Nanobody substitutions against a blue copper protein

The starting design is a 118-residue nanobody that rests its CDR2, CDR3 and one framework face against loops and strands of a blue (type 1) copper domain-containing protein from a Thermaceae bacterium.

Target sequence: MRILWAGALVLTLLSCGNTSTSNPSACTQIQMVSVAVGFSPTPITVQKGGCVIFKNADPAITHSVGNDPAKTSVQTISVSLLAPGYSSTQITLNLAGEIDYMCTIHNSMKGVINVQ

Starting nanobody: EVQLVESGGGLVQPGGSLRLSCTASGMTSPIIAMGWYRQAPGNQRELAATILSGGATYYADSVKGRFTISRDKNTVYLQMNSLKPEDTAVYYCHLLTRPGPGTFSHYWGQGTQVTVSS

The two are predicted to dock like this:
């Protein structure tokens, strides 16, 4: 009896994470491009129960996200200081309506998420 | 290969003026912004001024009214008037291009020192 890889087979139950599934591929990514260009894409539409991720694609400047205080948003969103190259955690969007957001450091950078 | 060639930095007394210039070459994608960022020792790099391809300009609050950005084709200029010690920094030319939908490329000059001191 060889211990064939029968036991290895058990290990393969490793069906392997291939499917591993990945995906938050369902989350919409919003880039922070630069102070002058701002967020891209904007506006966006996301289904209720969907999600967004912010990525700081500005190679030089730290950015953040909060709600635009001049507007009424259906949901509060927040991303603390996000250094160049980093992504936020996933933000799940649970309430249909408009979310108006901005960089809290650079208030001219504004964007809109429409949740349906 | 994209290249940015900067000039115009130097030492100046408070209240003085300097003019920076930066010429971009080697682009294969449309320019969407050119501008100037600055970095003082111990600080993060910050935007000083930028001009979009459509002509819109943006200035940091700390420089509004004293700095003027302009662009002629692939050359961006920063006229800096009424200079203050807090304007002392390395000034970096910045170029933003758009190679495709949703894709942005940033390019930086090597920097030019501006020192405002008596």
């Amino acid at each position: 009896m060889r211990i064939l890889w029968a036991g290895a087979l058990v290990l393969t139950l490793l069906s392997c994470g291939n499917t591993s599934t990945s995906n938050p591929s369902a989350c919409t990514q919003i880039q922070m491009v630069s102070v002058a260009v701002g967020f891209s894409p904007t506006p966006i539409t996301v289904q209720k129960g969907g999600c967004v991720i912010f990525k700081n694609a500005d190679p030089a400047i730290t950015h953040s996200v909060g709600n635009d205080p001049a507007k009424t948003s259906v949901q509060t969103i927040s991303v603390s200081l996000l250094a160049p190259g980093y992504s936020s955690t996933q933000i799940t969007l649970n309430l249909a309506g408009e979310i108006d957001y901005m960089c809290t450091i650079h208030n001219s950078m504004k964007g809109v998420i429409n949740v349906q | 290969e994209v290249q940015l060639v900067e000039s115009g930095g130097g030492l100046v007394q408070p209240g003085g003026s300097l003019r920076l210039s930066c010429t971009a070459s080697g682009m294969t994608s449309p320019i969407i912004a050119m501008g100037w960022y600055r970095q003082a020792p111990g600080n993060q790099r910050e935007l000083a001024a930028t001009i979009l391809s459509g002509g819109a300009t943006y200035y940091a609050d700390s420089v509004k009214g004293r700095f003027t950005i302009s662009r002629d084709k692939n050359t961006v200029y920063l006229q800096m008037n009424s200079l203050k010690p807090e304007d002392t920094a390395v000034y970096y030319c910045h170029l933003l291009t758009r190679p495709g939908p949703g894709t942005f490329s940033h390019y930086w000059g090597q920097g030019t020192q501006v020192t405002v001191s008596s």

In CDR3, Leu96, Phe104 and His106 gather around target Val33, and His106 hydrogen-bonds to the target backbone at Val33 and Ala57. In CDR2, Thr50 and Tyr58 lie against target Ala36. Framework residues Tyr37, Arg45, Leu47 and Trp108 cover target Val35, Pro59, Ala60 and Ile61.

All structures and changes in binding here come from computation, not measurement. Residues are numbered sequentially along each chain, not by an antibody scheme. Each step makes substitutions in the parent sequence, the best nanobody so far, and is compared with it. Only improvements are carried forward.

1. Is Leu52Gly + Phe104Val bad news for binding? Prediction: Yes, binding suffers badly. In the parent sequence, Phe104 lies against target Val33 and Ser40, while Leu52 only grazes target Ala36 and Val37. The variant cannot be placed reliably. Both substitutions remove nonpolar bulk, which may leave this patch poorly covered.

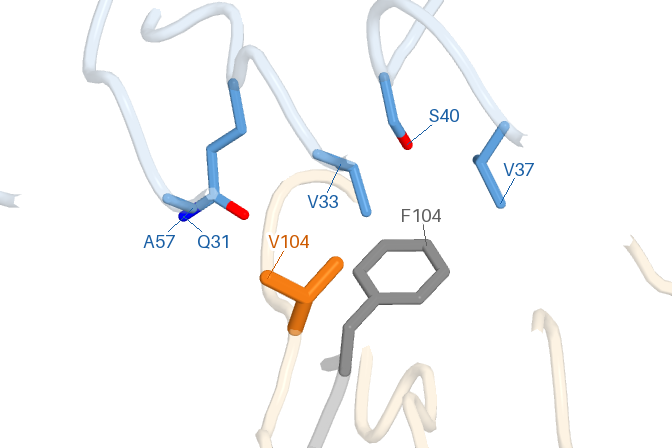
Phe104Val near target Val33, Val37 and Ser40, with the old side chain gray, the new one orange and target residues blue. Here and below, any dashes link polar atoms that lie close in one sampled model; only those that persist from model to model count as bonds in the text.

2. Any binding penalty from Tyr58Leu + Phe104Met? Prediction: Yes, a heavy one. Tyr58 on target Ala36 and Phe104 on target Val33 and Ser40 both lose their rings, and no dependable binding arrangement emerges. The replacements are hydrophobic, which suggests that shape matters as well as greasiness.

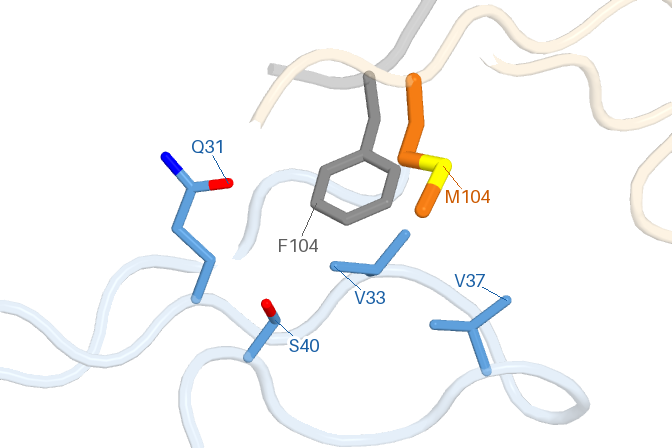
Phe104Met beside target Gln31, Val33, Val37 and Ser40.

3. True or false: Ala33Leu + Ser105Gly would cost the nanobody some of its binding. Prediction: True, much is lost. Neither original residue touches the target steadily, and the variant's placement is uncertain, so contacts do not explain the loss.

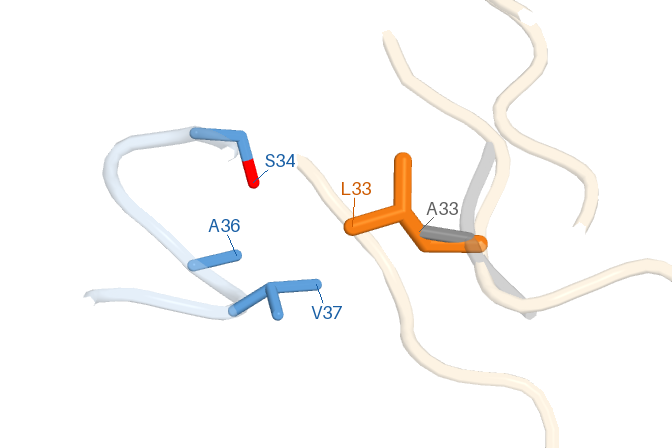
Ala33Leu with target Ser34, Ala36 and Val37.

4. What is the impact of Thr103Gly + Ser105Pro on binding strength? Prediction: It decreases sharply. Neither original residue has a steady target contact, but they flank the binder's Phe104, and the variant finds no clear seat. A flexible glycine and a constrained proline could reshape the loop that presents that ring.

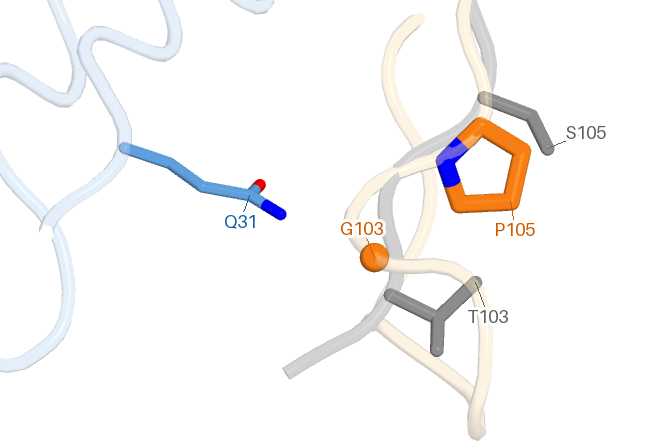
Thr103Gly + Ser105Pro near target Gln31.

5. Is Leu52Arg + Gly102Leu bad news for binding? Prediction: No, good news: binding rises. Arg52 settles against target Ala36, which leucine only brushes. Leu102 keeps glycine's backbone hydrogen bond to target Gln31 and adds nonpolar contact with target Pro41. Elsewhere, the binder's Ile32 and Phe104 now reach target Val37, and its Tyr37 reaches target Ala60. Broader packing probably explains the gain, though neither substitution is tested alone. Both enter the parent sequence.

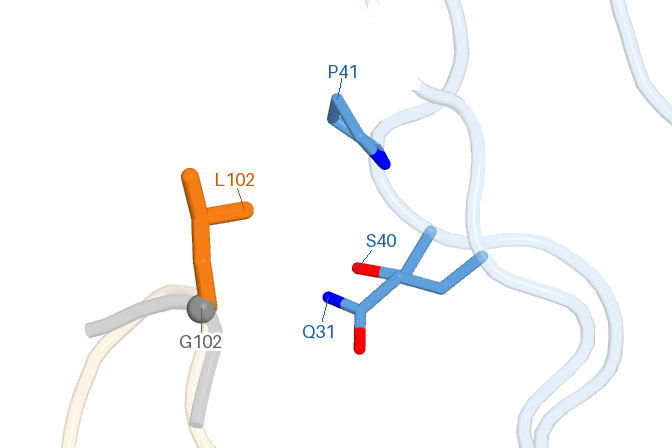
Gly102Leu beside target Gln31, Ser40 and Pro41.

6. Any binding penalty from Arg52Val + Phe104Tyr? Prediction: Yes, a penalty. Tyr104 keeps the ring's contacts and adds a hydrogen bond to target Ser40, but the shorter Val52 hardly reaches target Ala36. The binder's Ile32 also loses target Val37, and Tyr58 loses the contact it has by now with target Val35. The lost packing seems to outweigh the new bond.

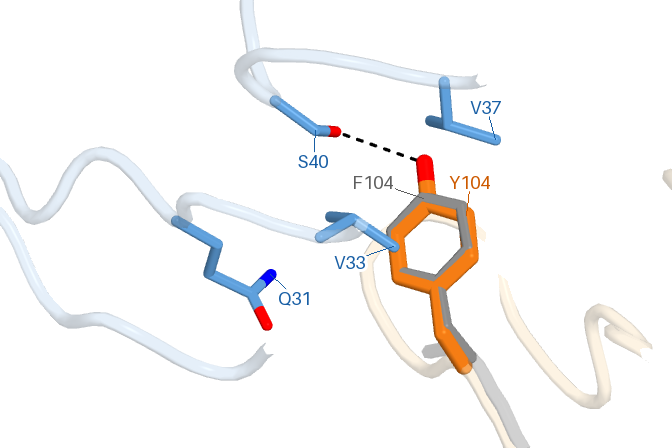
Phe104Tyr among target Gln31, Val33, Val37 and Ser40.

7. True or false: Leu96Met + Phe104Leu would weaken binding. Prediction: True, and by a wide margin. Leu96 and Phe104 both press against target Val33 and Val37, whereas the variant has no trustworthy placement. A more flexible chain and a smaller, ringless one may fit these valines less snugly.

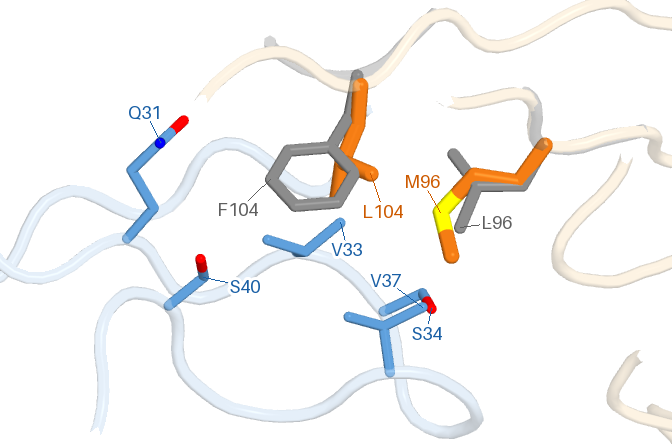
Leu96Met + Phe104Leu, overlaid on the parent's pose, near target Val33, Val37 and Ser40.

8. How does Ile32Pro + Arg52Asn + Arg98Lys affect binding strength? Prediction: It increases. Pro32 still meets target Val37, Asn52 still meets target Ala36, and Lys98, like arginine, has no steady partner. These unchanged contacts leave the gain unexplained, although proline might stiffen CDR1 helpfully. All three substitutions join the parent sequence.

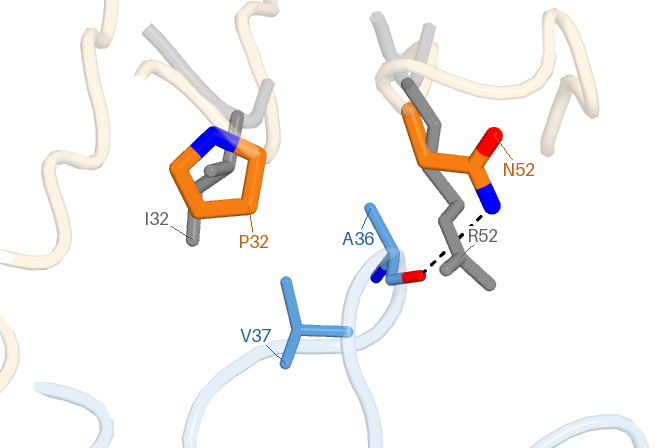
Ile32Pro + Arg52Asn beside target Ala36 and Val37.

9. Does Phe104Ile + His106Phe spell trouble for binding? Prediction: Yes, binding suffers greatly. Phe104 spans target Val33, Val37 and Ser40. The binder's His106 rests against target Val33 and Pro59 and hydrogen-bonds to the backbone of target Ala57. The variant docks unconvincingly, perhaps because isoleucine lacks the broad ring and phenylalanine lacks histidine's hydrogen-bonding nitrogens.

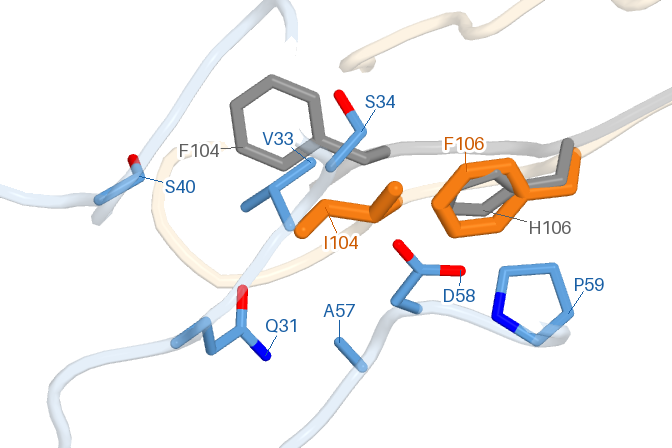
Phe104Ile + His106Phe with target Val33, Ser40, Ala57 and Pro59.

10. Is there a binding penalty for Pro32Ile + His106Gln? Prediction: Yes, a large one, with no reliable complex to inspect. Ile32 is tolerated in earlier parent sequences, so suspicion falls more on Gln106. Glutamine can form hydrogen bonds, but may not reproduce the fit of histidine's ring against target Val33 and Pro59.

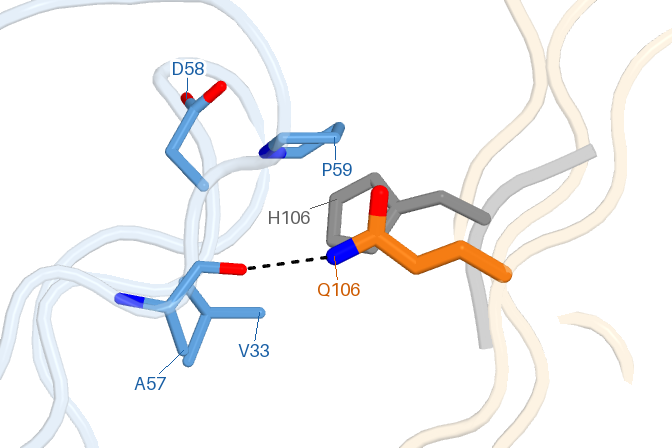
His106Gln near target Val33, Ala57, Asp58 and Pro59.

11. True or false: Pro32Ser + Leu96Phe would cost some binding. Prediction: True, a great deal is lost. Both original residues touch target Val37, and Leu96 also touches target Val33. The variant's position is unresolved. Serine offers less nonpolar surface, and phenylalanine may crowd a space that suits leucine.

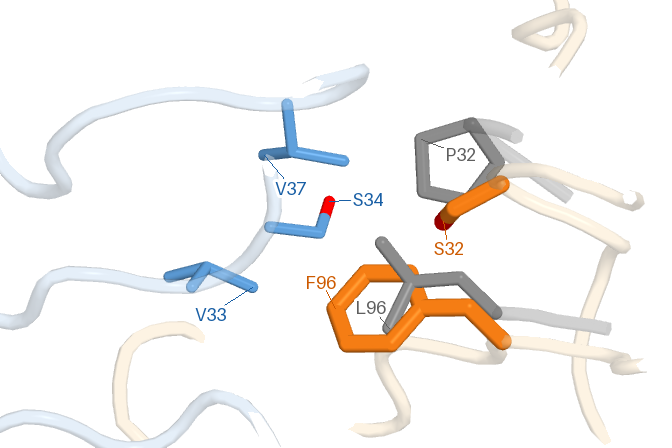
Pro32Ser + Leu96Phe with target Val33, Ser34 and Val37.

12. What does Pro32Leu + Thr50Val do to binding strength? Prediction: It falls steeply. Leu32 keeps the contact with target Val37 and Val50 the one with target Ala36, but the binder's Asn52 loses its hold on that alanine. So small a change hardly explains the drop. Proline's rigidity or threonine's hydroxyl may help organize the binder's loops.

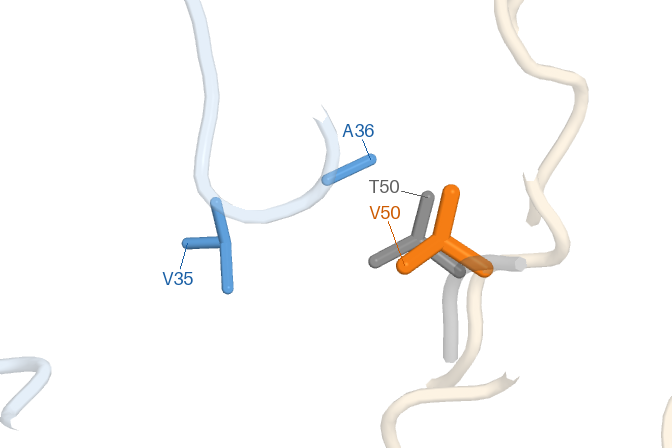
Thr50Val beside target Val35 and Ala36.

13. Is Ala33Leu + Leu102Gly + Phe104Tyr bad news for binding? Prediction: Yes, very bad, and no clear binding geometry remains. Glycine removes the side chain that meets target Pro41, while leucine adds bulk where the binder's Ala33 skims target Ala36 and Val37. Ala33Leu and Phe104Tyr also accompany losses in steps 3 and 6 respectively, so any of the three could contribute.

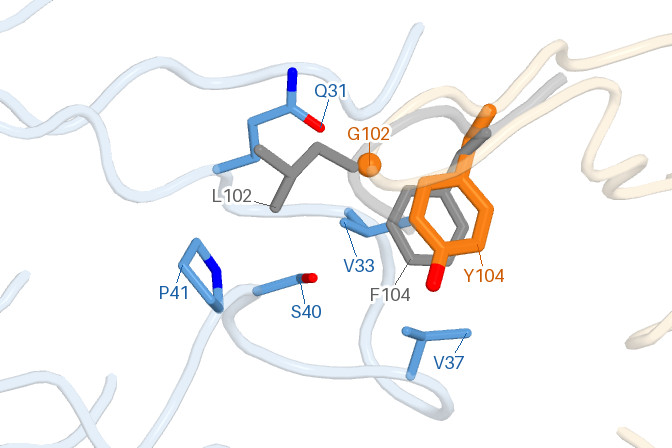
Leu102Gly + Phe104Tyr near target Gln31, Val33, Ser40 and Pro41.

14. Any binding penalty from Tyr58Ile + Leu102Asn + His106Val? Prediction: Yes, a severe one. In the parent sequence, Tyr58 meets target Val35, Leu102 meets target Pro41, and His106 bonds to the backbone of target Ala57. The variant cannot be positioned with confidence. Valine's side chain cannot supply that hydrogen bond, and polar asparagine is probably a poorer partner for proline.

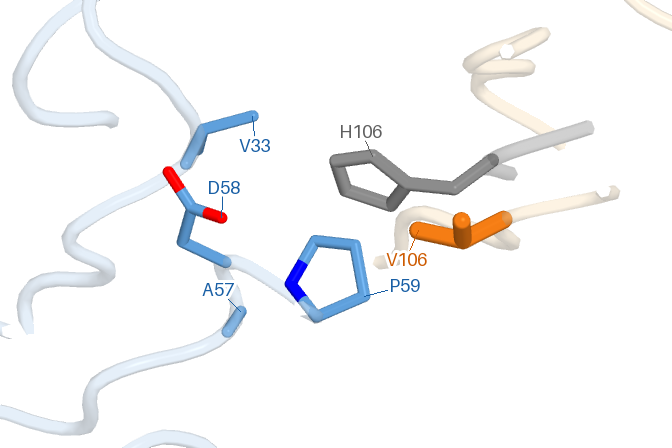
His106Val with target Val33, Ala57, Asp58 and Pro59.

15. True or false: Tyr58Gln + Leu96Tyr + Pro101Tyr would reduce binding. Prediction: True, drastically. Tyr58 and Leu96 together cover target Val33, Val35 and Val37, while Pro101 just brushes target Ser40. Polar groups may sit poorly against those valines, but the variant's placement is too uncertain to tell.

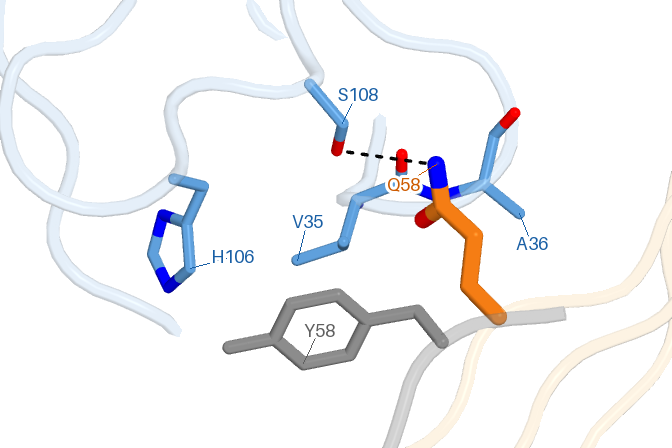
Tyr58Gln near the target's Val35, Ala36, His106 and Ser108.

16. What is the effect of Leu96His + Leu102Tyr on binding strength? Prediction: It decreases greatly. The parent's leucines supply nonpolar contact with target Val33, Val37 and Pro41, and the variant has no well-defined fit. Histidine may be too polar for the valines, or tyrosine too large beside the proline.

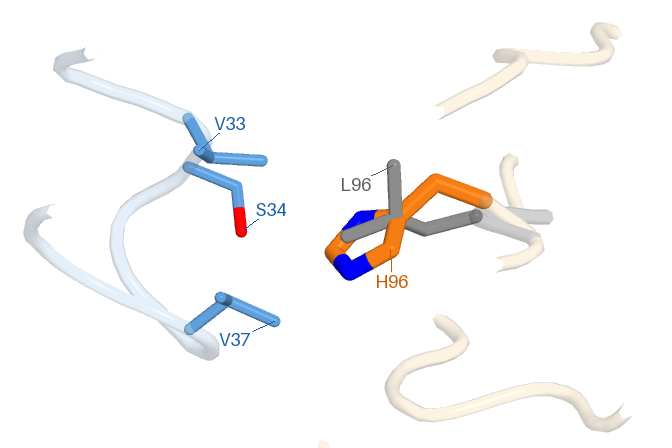
Leu96His, overlaid on the parent's pose, with target Val33, Ser34 and Val37.

17. Is Tyr58Trp + Leu96Phe + Leu102Arg bad news for binding? Prediction: Yes, binding suffers heavily, and no credible complex emerges. Larger side chains replace those lying on target Val33, Val35 and Val37, and a charged one replaces the leucine on target Pro41. Crowding and misplaced charge are both plausible causes.

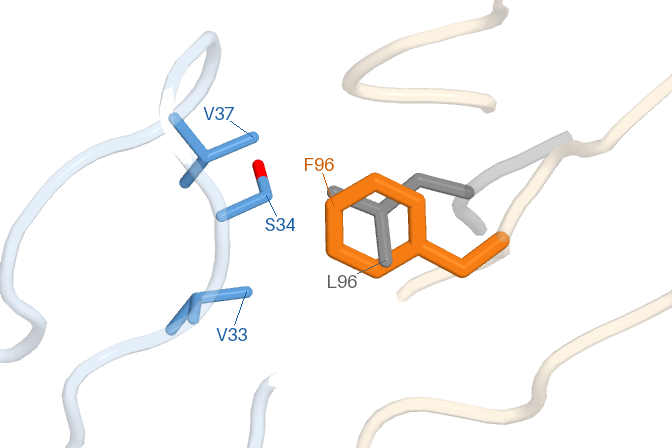
Leu96Phe beside target Val33, Ser34 and Val37.

The best design overall comes from step 8 and is predicted to bind far better than the start, from which it differs by Ile32Pro + Leu52Asn + Arg98Lys + Gly102Leu. Its interface is modelled with confidence.

Final nanobody: EVQLVESGGGLVQPGGSLRLSCTASGMTSPIPAMGWYRQAPGNQRELAATINSGGATYYADSVKGRFTISRDKNTVYLQMNSLKPEDTAVYYCHLLTKPGPLTFSHYWGQGTQVTVSS

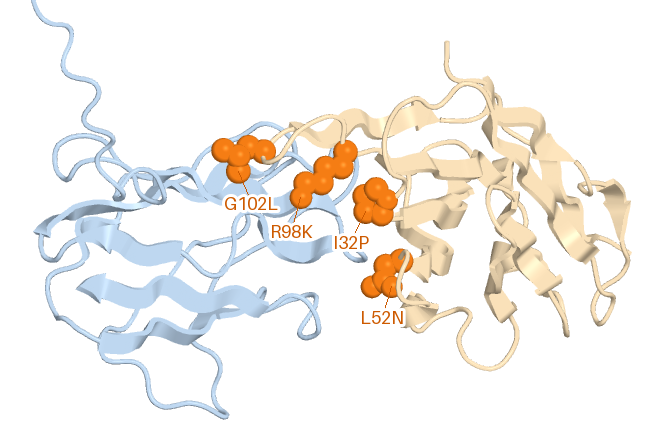
The whole final complex, with the target pale blue, the binder pale orange and side chains that differ from the start as orange spheres.

Against this target, the predictions favor close-fitting, mostly nonpolar coverage of its valines, alanines and prolines. Around target Val33, they favor a medium aliphatic side chain at binder position 96 (leucine), a plain aromatic ring at 104 (phenylalanine) and a hydrogen-bonding ring at 106 (histidine). Leu102 extends this surface to target Pro41 while its backbone bonds to target Gln31. Compact Pro32, Thr50 and Asn52, with aromatic Tyr58, cover target Val35 through Val37. Framework Tyr37, Leu47 and Trp108, never varied here, complete the interface.

The predictions disfavor variants that replace the rings at binder positions 58, 104 or 106, swap out Leu96 or Leu102, enlarge Ala33, or put glycine or proline next to Phe104. Because every step combines substitutions, these preferences for individual positions remain inferences.